The target is ATP synthase subunit delta from Parachlamydia.

Target sequence: MKRALSLQYAKALFRSTDALEQLNQWQSHLKAFEDMLKQSSDFQRFLISTQFSQEEKKRVLQKCYKDHFDLKFLDFIAYIVKQQKLSHLPLIIQEFSRMLNEKAGVLQAELVTAHPMDPKIIEDLKEKLKKAYQKEIKMDQQINPSIIGGGVLTIGNQMWDFSIKSRLKQMKQTLLTEIRQES

Starting minibinder sequence: SEEEYLEERRKAARKALRRLLSRDDDDDDDDDDNDDDRAITRAEAIEMLEELFAFQFKEFLASQKRRRRRR

Predicted structure:
């Protein structure tokens, strides 16, 4: 229920433009606004309170932030405040970011290895994945020394295990790859 | 001094915010203040809040720049 409503708010902003640049800017604005609310309890109390009219809140938002946030964004914030759903802002950001990644053709990938990998190998892997999924790849690398032999790559729900088991299988394929590289 | 004046104005803005919020019946703690000619209209209180929030936003932006450069 809370997530479904937050998705509807995120969709309202997301669908108001087709411009990817504008959507990236609004994602940045949403995150900045959330951080600003965390740093100012006075401002948060002002926006949540029913003792101020929506016109007063909207005027304050515009006067304080018009130089850093565009008017369409401030209107969206005012709408969330009018509906008394400002507490949904973290979920709204999450849903907006999810839609933005999908539109931008971005897949989140995690690579967990025992040792840092050569950046050239990582870039080559990203390029192959980009071609395979036809989407940009955001690769997060984590080092876990507890991994024995190789690593694990996760994209969405798919996982590739380059551990010792996969290494043994790969030895056979490595021999085949060396034959192909003879070209 | 200019800085002392601005800080007192921000302090008054916070006090005005508490009064306008009307969250607690304890807002009468200042009822023995006989300086009624210092009463702030609602419009003046809102303007002072705009100044307070704009100042807090400037401080927020400055703190964000310091964190980015030090990281």
């Amino acid at each position: 229920m809370k997530r479904a409503l937050s998705l509807q708010y995120a969709k309202a902003l997301f669908r108001s433009t087709d411009a990817l640049e504008q959507l990236n800017q609004w994602q940045s604005h949403l995150k900045a606004f959330e951080d600003m609310l965390k740093q100012s309890s006075d401002f948060q109390r002002f926006l949540i309170s029913t003792q101020f009219s929506q016109e007063e809140k909207k005027r304050v938002l515009q006067k304080c932030y018009k130089d850093h946030f565009d008017l369409k964004f401030l209107d969206f914030i005012a709408y969330i405040v009018k509906q008394q759903k400002l507490s949904h802002l973290p979920l709204i950001i999450q849903e907006f970011s999810r839609m933005l990644n999908e539109k931008a053709g971005v897949l989140q990938a995690e690579l967990v290895t025992a040792h840092p990998m050569d950046p050239k190998i990582i870039e080559d892997l990203k390029e192959k994945l980009k071609k395979a999924y036809q989407k940009e790849i955001k690769m997060d690398q984590q080092i876990n020394p507890s991994i024995i032999g190789g690593g694990v790559l996760t994209i969405g729900n798919q996982m590739w295990d380059f551990s010792i088991k996969s290494r043994l299988k790969q030895m056979k394929q490595t021999l085949l790859t060396e034959i192909r590289q003879e070209s | 001094s200019e800085e002392e004046y601005l800080e007192e104005r921000r302090k008054a803005a916070r006090k005005a915010l508490r009064r306008l919020l009307s969250r607690d019946d304890d807002d009468d703690d200042d009822d023995d203040d006989n300086d009624d000619d210092r009463a702030i209209t609602r419009a003046e209180a809102i303007e002072m809040l705009e100044e307070l929030f704009a100042f807090q936003f400037k401080e927020f932006l400055a703190s964000q720049k310091r964190r980015r450069r030090r990281r």

All the structures and binding effects described here are predicted by computation, and none has been measured.

Our first variant changes the binder's L to H at position 49, and it is predicted to weaken binding greatly. The leucine, in the binder's second helix, rests against the target's F46 and F52. With histidine, the complex cannot be modelled reliably, perhaps because a polar ring sits poorly beside these hydrophobic residues. The starting design remains the template, the best design so far, on which each new variant is built.

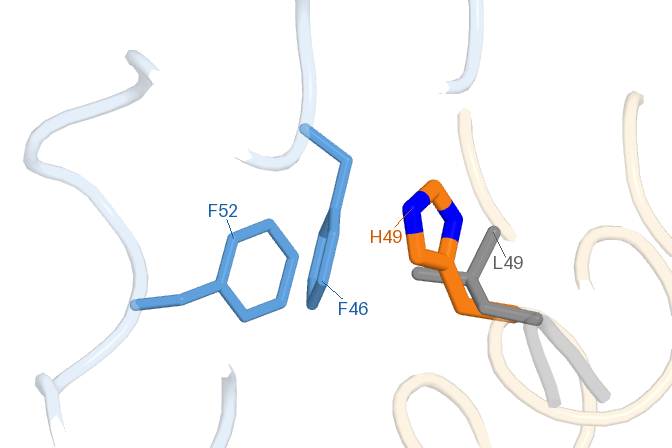
L to H at position 49 is shown beside target F46 and F52, with the old side chain in gray, the new one in orange and target residues in blue. The close-ups each come from a single predicted structure, whose polar contacts are dashed; the discussion ignores those that don't recur across predictions.

Next we take two substitutions in the first helix, R to L at position 14 and L to I at position 17. Together they are predicted to impair binding severely. In the template, R14 forms a salt bridge with target D42, while L17 lies against target D42, F46 and F52. The variant has no dependable placement on the target. The lost charge or the altered branching could be responsible, and we keep neither substitution.

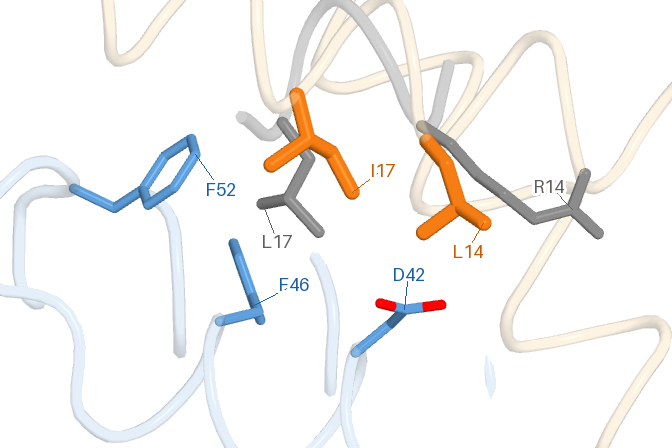
R to L at position 14 and L to I at position 17 are shown with target D42, F46 and F52.

Changing E to I at position 50, in the second helix, is predicted to strengthen binding. The glutamate pairs with target R59 and touches V60 and K63. Isoleucine gives up that salt bridge, keeps the other contacts and also reaches target C64. Valine, cysteine and the carbon stem of a lysine make a largely nonpolar surface, so hydrophobic packing seems to be worth more here than the charge pair. This variant becomes the template.

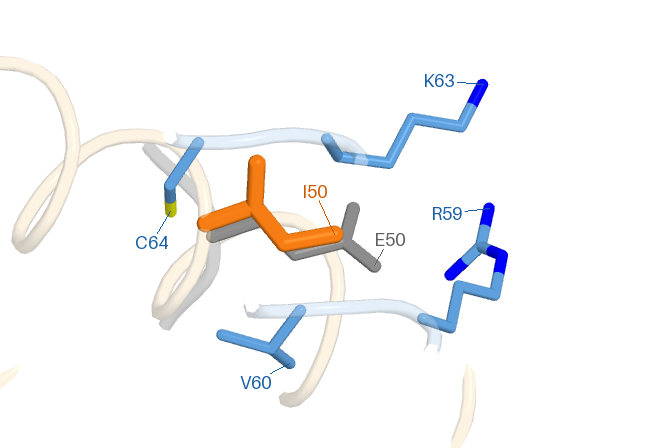
E to I at position 50 is shown with target R59, V60, K63 and C64.

With R to Q at position 18, predicted binding is essentially unchanged. This first-helix arginine has no lasting contact with the target, whereas glutamine makes a hydrogen bond to target R45. An exposed hydrogen bond may do little more than replace one with water. The template keeps its arginine.

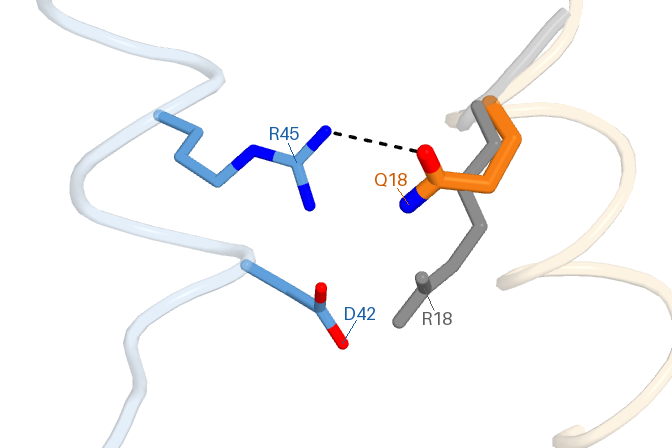
R to Q at position 18 is shown near target D42 and R45.

The next variant combines L to I at position 49 with F to R at position 60, both in the second helix, and is predicted to improve binding. Unlike the leucine, I49 has no persistent contact with target F46 or F52. At position 60, phenylalanine lies across target A32, D35, M36 and Q39; arginine keeps Q39 and forms a salt bridge with D35, plausibly a better match for this partly polar patch. Meanwhile, binder E47 gains a salt bridge to target K63, and binder F53 extends its packing to target M36 and C64. We cannot divide the credit between the substitutions, and both enter the template.

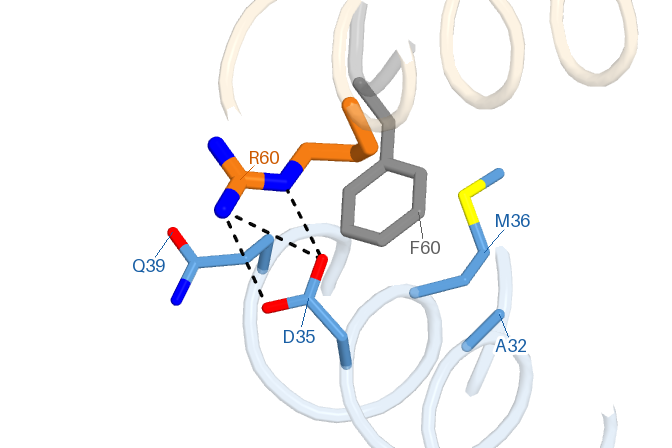
F to R at position 60 is shown with target A32, D35, M36 and Q39.

Now we try I to F at position 50, which is predicted to weaken binding sharply. The ring still touches target V60 and K63, but meets R59 in place of C64, and binder F53 loses C64 as well. Being hydrophobic is apparently not enough: the bulkier ring may disturb the close fit that isoleucine allows. Isoleucine stays.

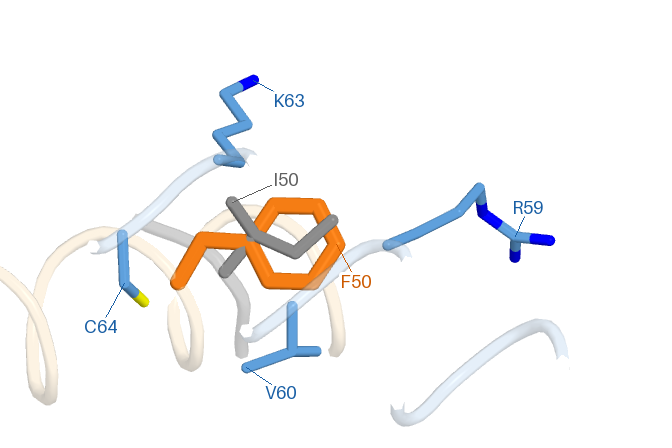
I to F at position 50 is shown with target R59, V60, K63 and C64.

Pairing R to Q at position 18 with A to T at position 54 leaves predicted binding about where it is. Q18 adds hydrogen bonds to target D42 and R45, and binder R14 bridges to D42, a pairing absent from the current template. In the second helix, A54 sits against target C64, while threonine only grazes K63 and C64. Binder E47 loses its salt bridge, and binder F57 loses target A32 and F69. Gains and losses may cancel, and neither substitution is adopted.

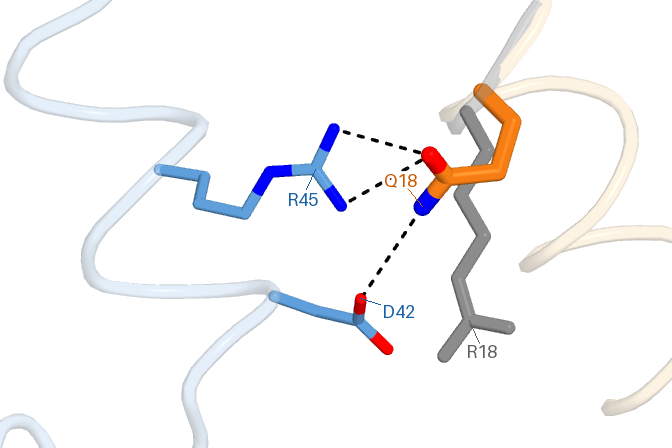
R to Q at position 18 is shown with target D42 and R45.

A variant with L to M at position 17 and L to N at position 20 is predicted to impair binding greatly. Methionine retains target D42 but loses the leucine's contacts with F46 and F52. Asparagine still touches target F52, though with a polar amide in place of a hydrocarbon. Binder I49 now meets both rings, while binder F57 loses target A32. The first helix probably covers the aromatic patch less well, and the template keeps both leucines.

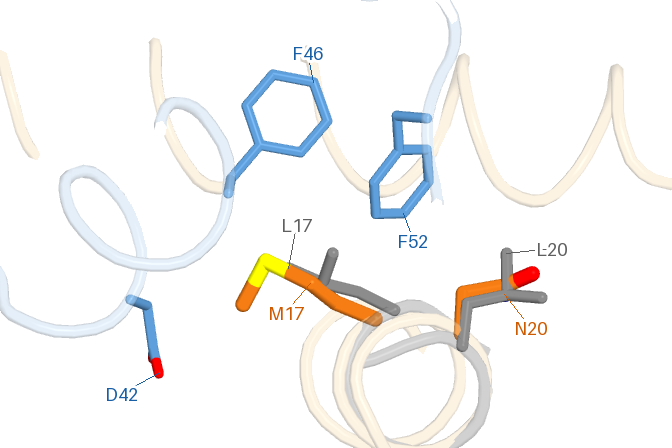
L to M at position 17 and L to N at position 20 are shown with target D42, F46 and F52.

For D to G at position 24 together with A to T at position 54, we see no appreciable change in predicted binding. Position 24 lies in a loop, and neither residue there engages the target. Threonine again trades alanine's packing against target C64 for glancing contact with K63 and C64. Binder I49 picks up target F52, while E47 loses its salt bridge and F57 loses target A32. The template stands.

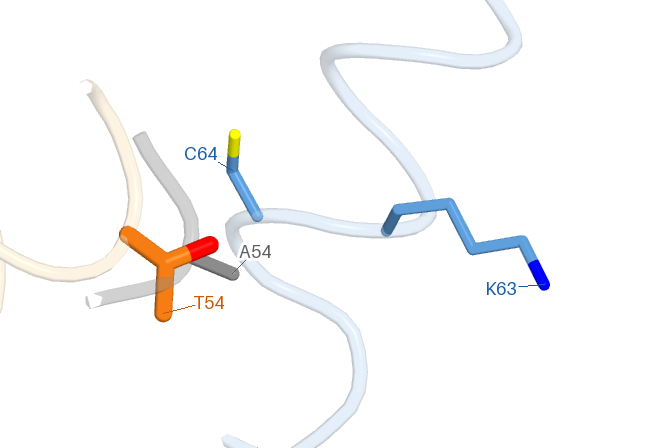
A to T at position 54 is shown with target K63 and C64.

Substituting L to W at position 17 and F to V at position 53 is predicted to weaken binding drastically. Besides L17's contacts with the aromatic patch, the template has F53, in the second helix, nestled among target M36, D42, F43, F46, V60 and C64. The variant yields no trustworthy complex. Tryptophan may crowd its site, valine may leave a cavity, or both. We discard the pair.

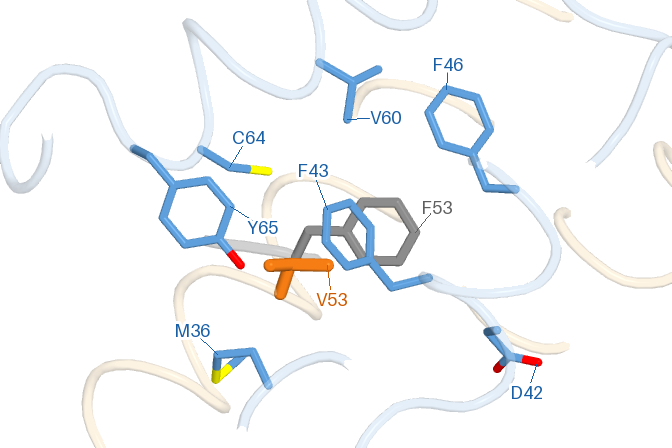
F to V at position 53 is shown with target M36, D42, F43, F46, V60, C64 and Y65.

We return to R to Q at position 18, now alone on the current template, and predicted binding holds steady. Glutamine makes hydrogen bonds to target D42 and R45 that arginine does not, yet these bring no clear benefit, so it is not carried forward.

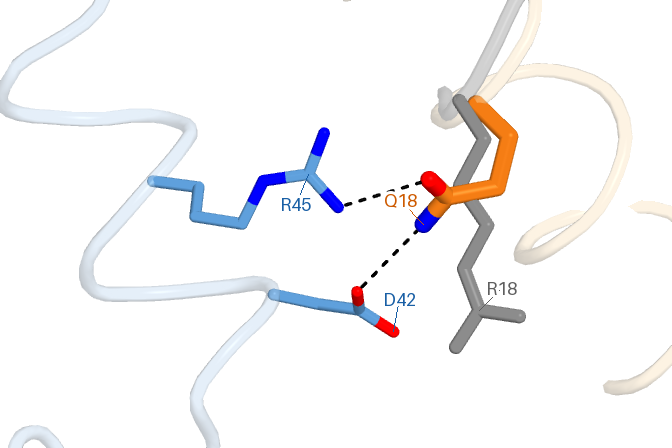
R to Q at position 18 is shown alongside target D42 and R45.

R to K at position 18 is predicted to have little effect on binding. Lysine preserves the positive charge and, like arginine, finds no regular partner on the target. Binder R14 regains its salt bridge to target D42 without evident advantage, and the template is unchanged.

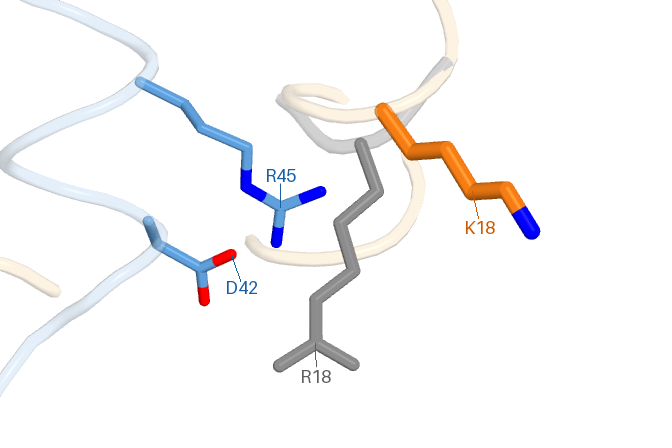
R to K at position 18 is shown near target D42 and R45.

Predicted binding also stays level with R to L at position 18. Leucine merely brushes target D42 and R45. Binder R14 pairs with D42 and I49 touches target F52, while E47 loses target K63. Charged, polar and hydrophobic residues fare alike at position 18, suggesting that it is peripheral. We keep arginine.

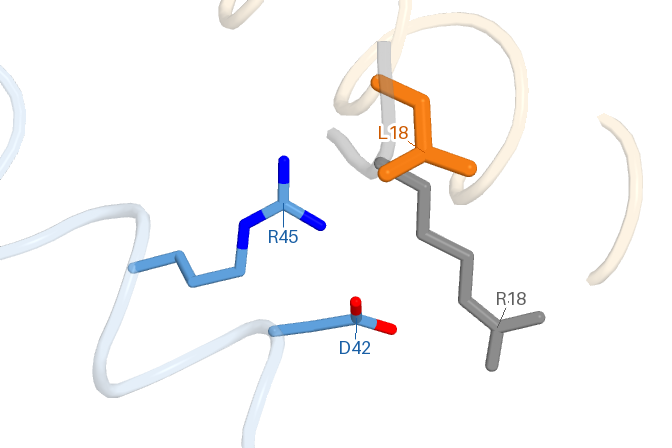
R to L at position 18 is shown near target D42 and R45.

On its own, L to N at position 20 is predicted to impair binding. Both residues touch target F52, but an amide is probably a poorer partner for the ring. Binder I49 gains F52, while binder E47 and Q64 lose their polar links to target K63 and D35, respectively. The setback is smaller than when L to M at position 17 accompanies it, suggesting that the methionine carries its own cost. Leucine stays.

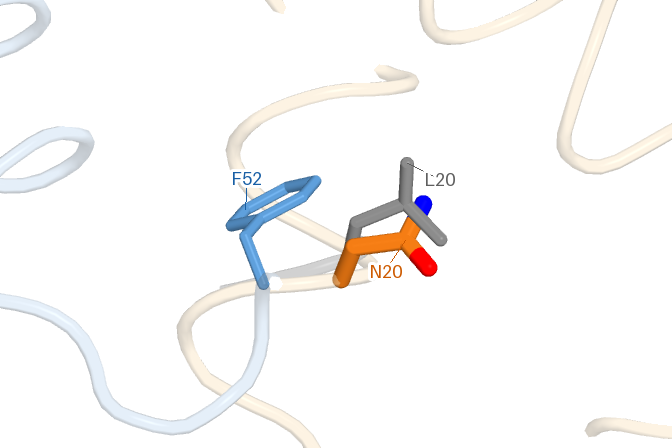
L to N at position 20 is shown with target F52.

Combining L to M at position 20 with F to V at position 53 is predicted to weaken binding severely. L20 rests on target F52 and F53 fills its hydrophobic site in the template, but this variant cannot be placed with any certainty. Both variants containing V53 behave this way, which casts suspicion on losing the ring, although that substitution is never tested alone. Neither change is kept.

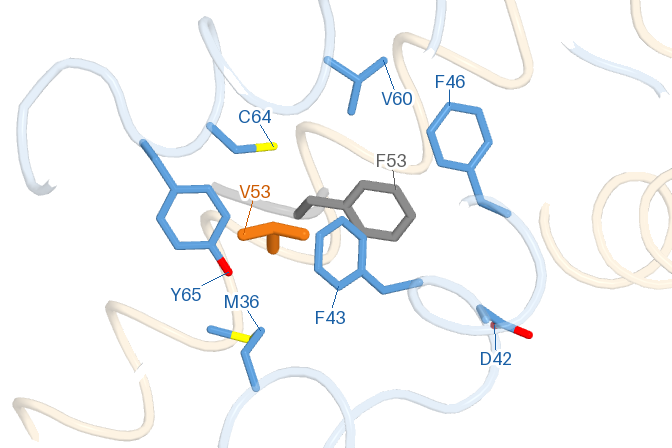
F to V at position 53 is shown among target M36, D42, F43, F46, V60, C64 and Y65.

The best design overall carries L to I at position 49, E to I at position 50 and F to R at position 60. It is predicted to bind more strongly than the starting design, with a confidently modelled interface.

Final sequence: SEEEYLEERRKAARKALRRLLSRDDDDDDDDDDNDDDRAITRAEAIEMIIELFAFQFKERLASQKRRRRRR

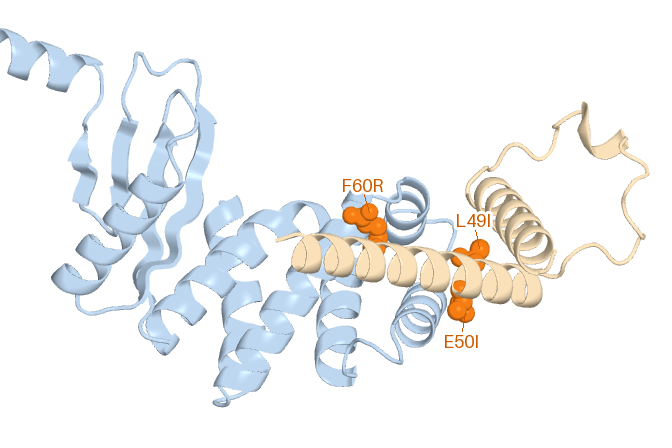
The final complex is shown with the target in pale blue, the binder in pale orange and the side chains that differ from the start as orange spheres.

So what does this target want? The predictions favor a hydrophobic core, with leucines at binder positions 17 and 20 covering the patch around target F46 and F52, a large aromatic at 53, and isoleucine at 50 against target V60, K63 and C64. Binder F57 extends that core toward target Y65, H68 and F69, although it is never varied.

Around the edge, the favored design pairs binder R60 with target D35, a substitution tested only alongside I49. The unvaried binder R42 and E47 pair with target E56 and K63. Position 18 tolerates varied chemistry, and extra hydrogen bonds there earn little.

The predictions argue against polar residues at 20 or 49 and a bulky ring at 50. With less certainty, because these changes come in pairs, they also discourage reshaping L17 or shrinking F53.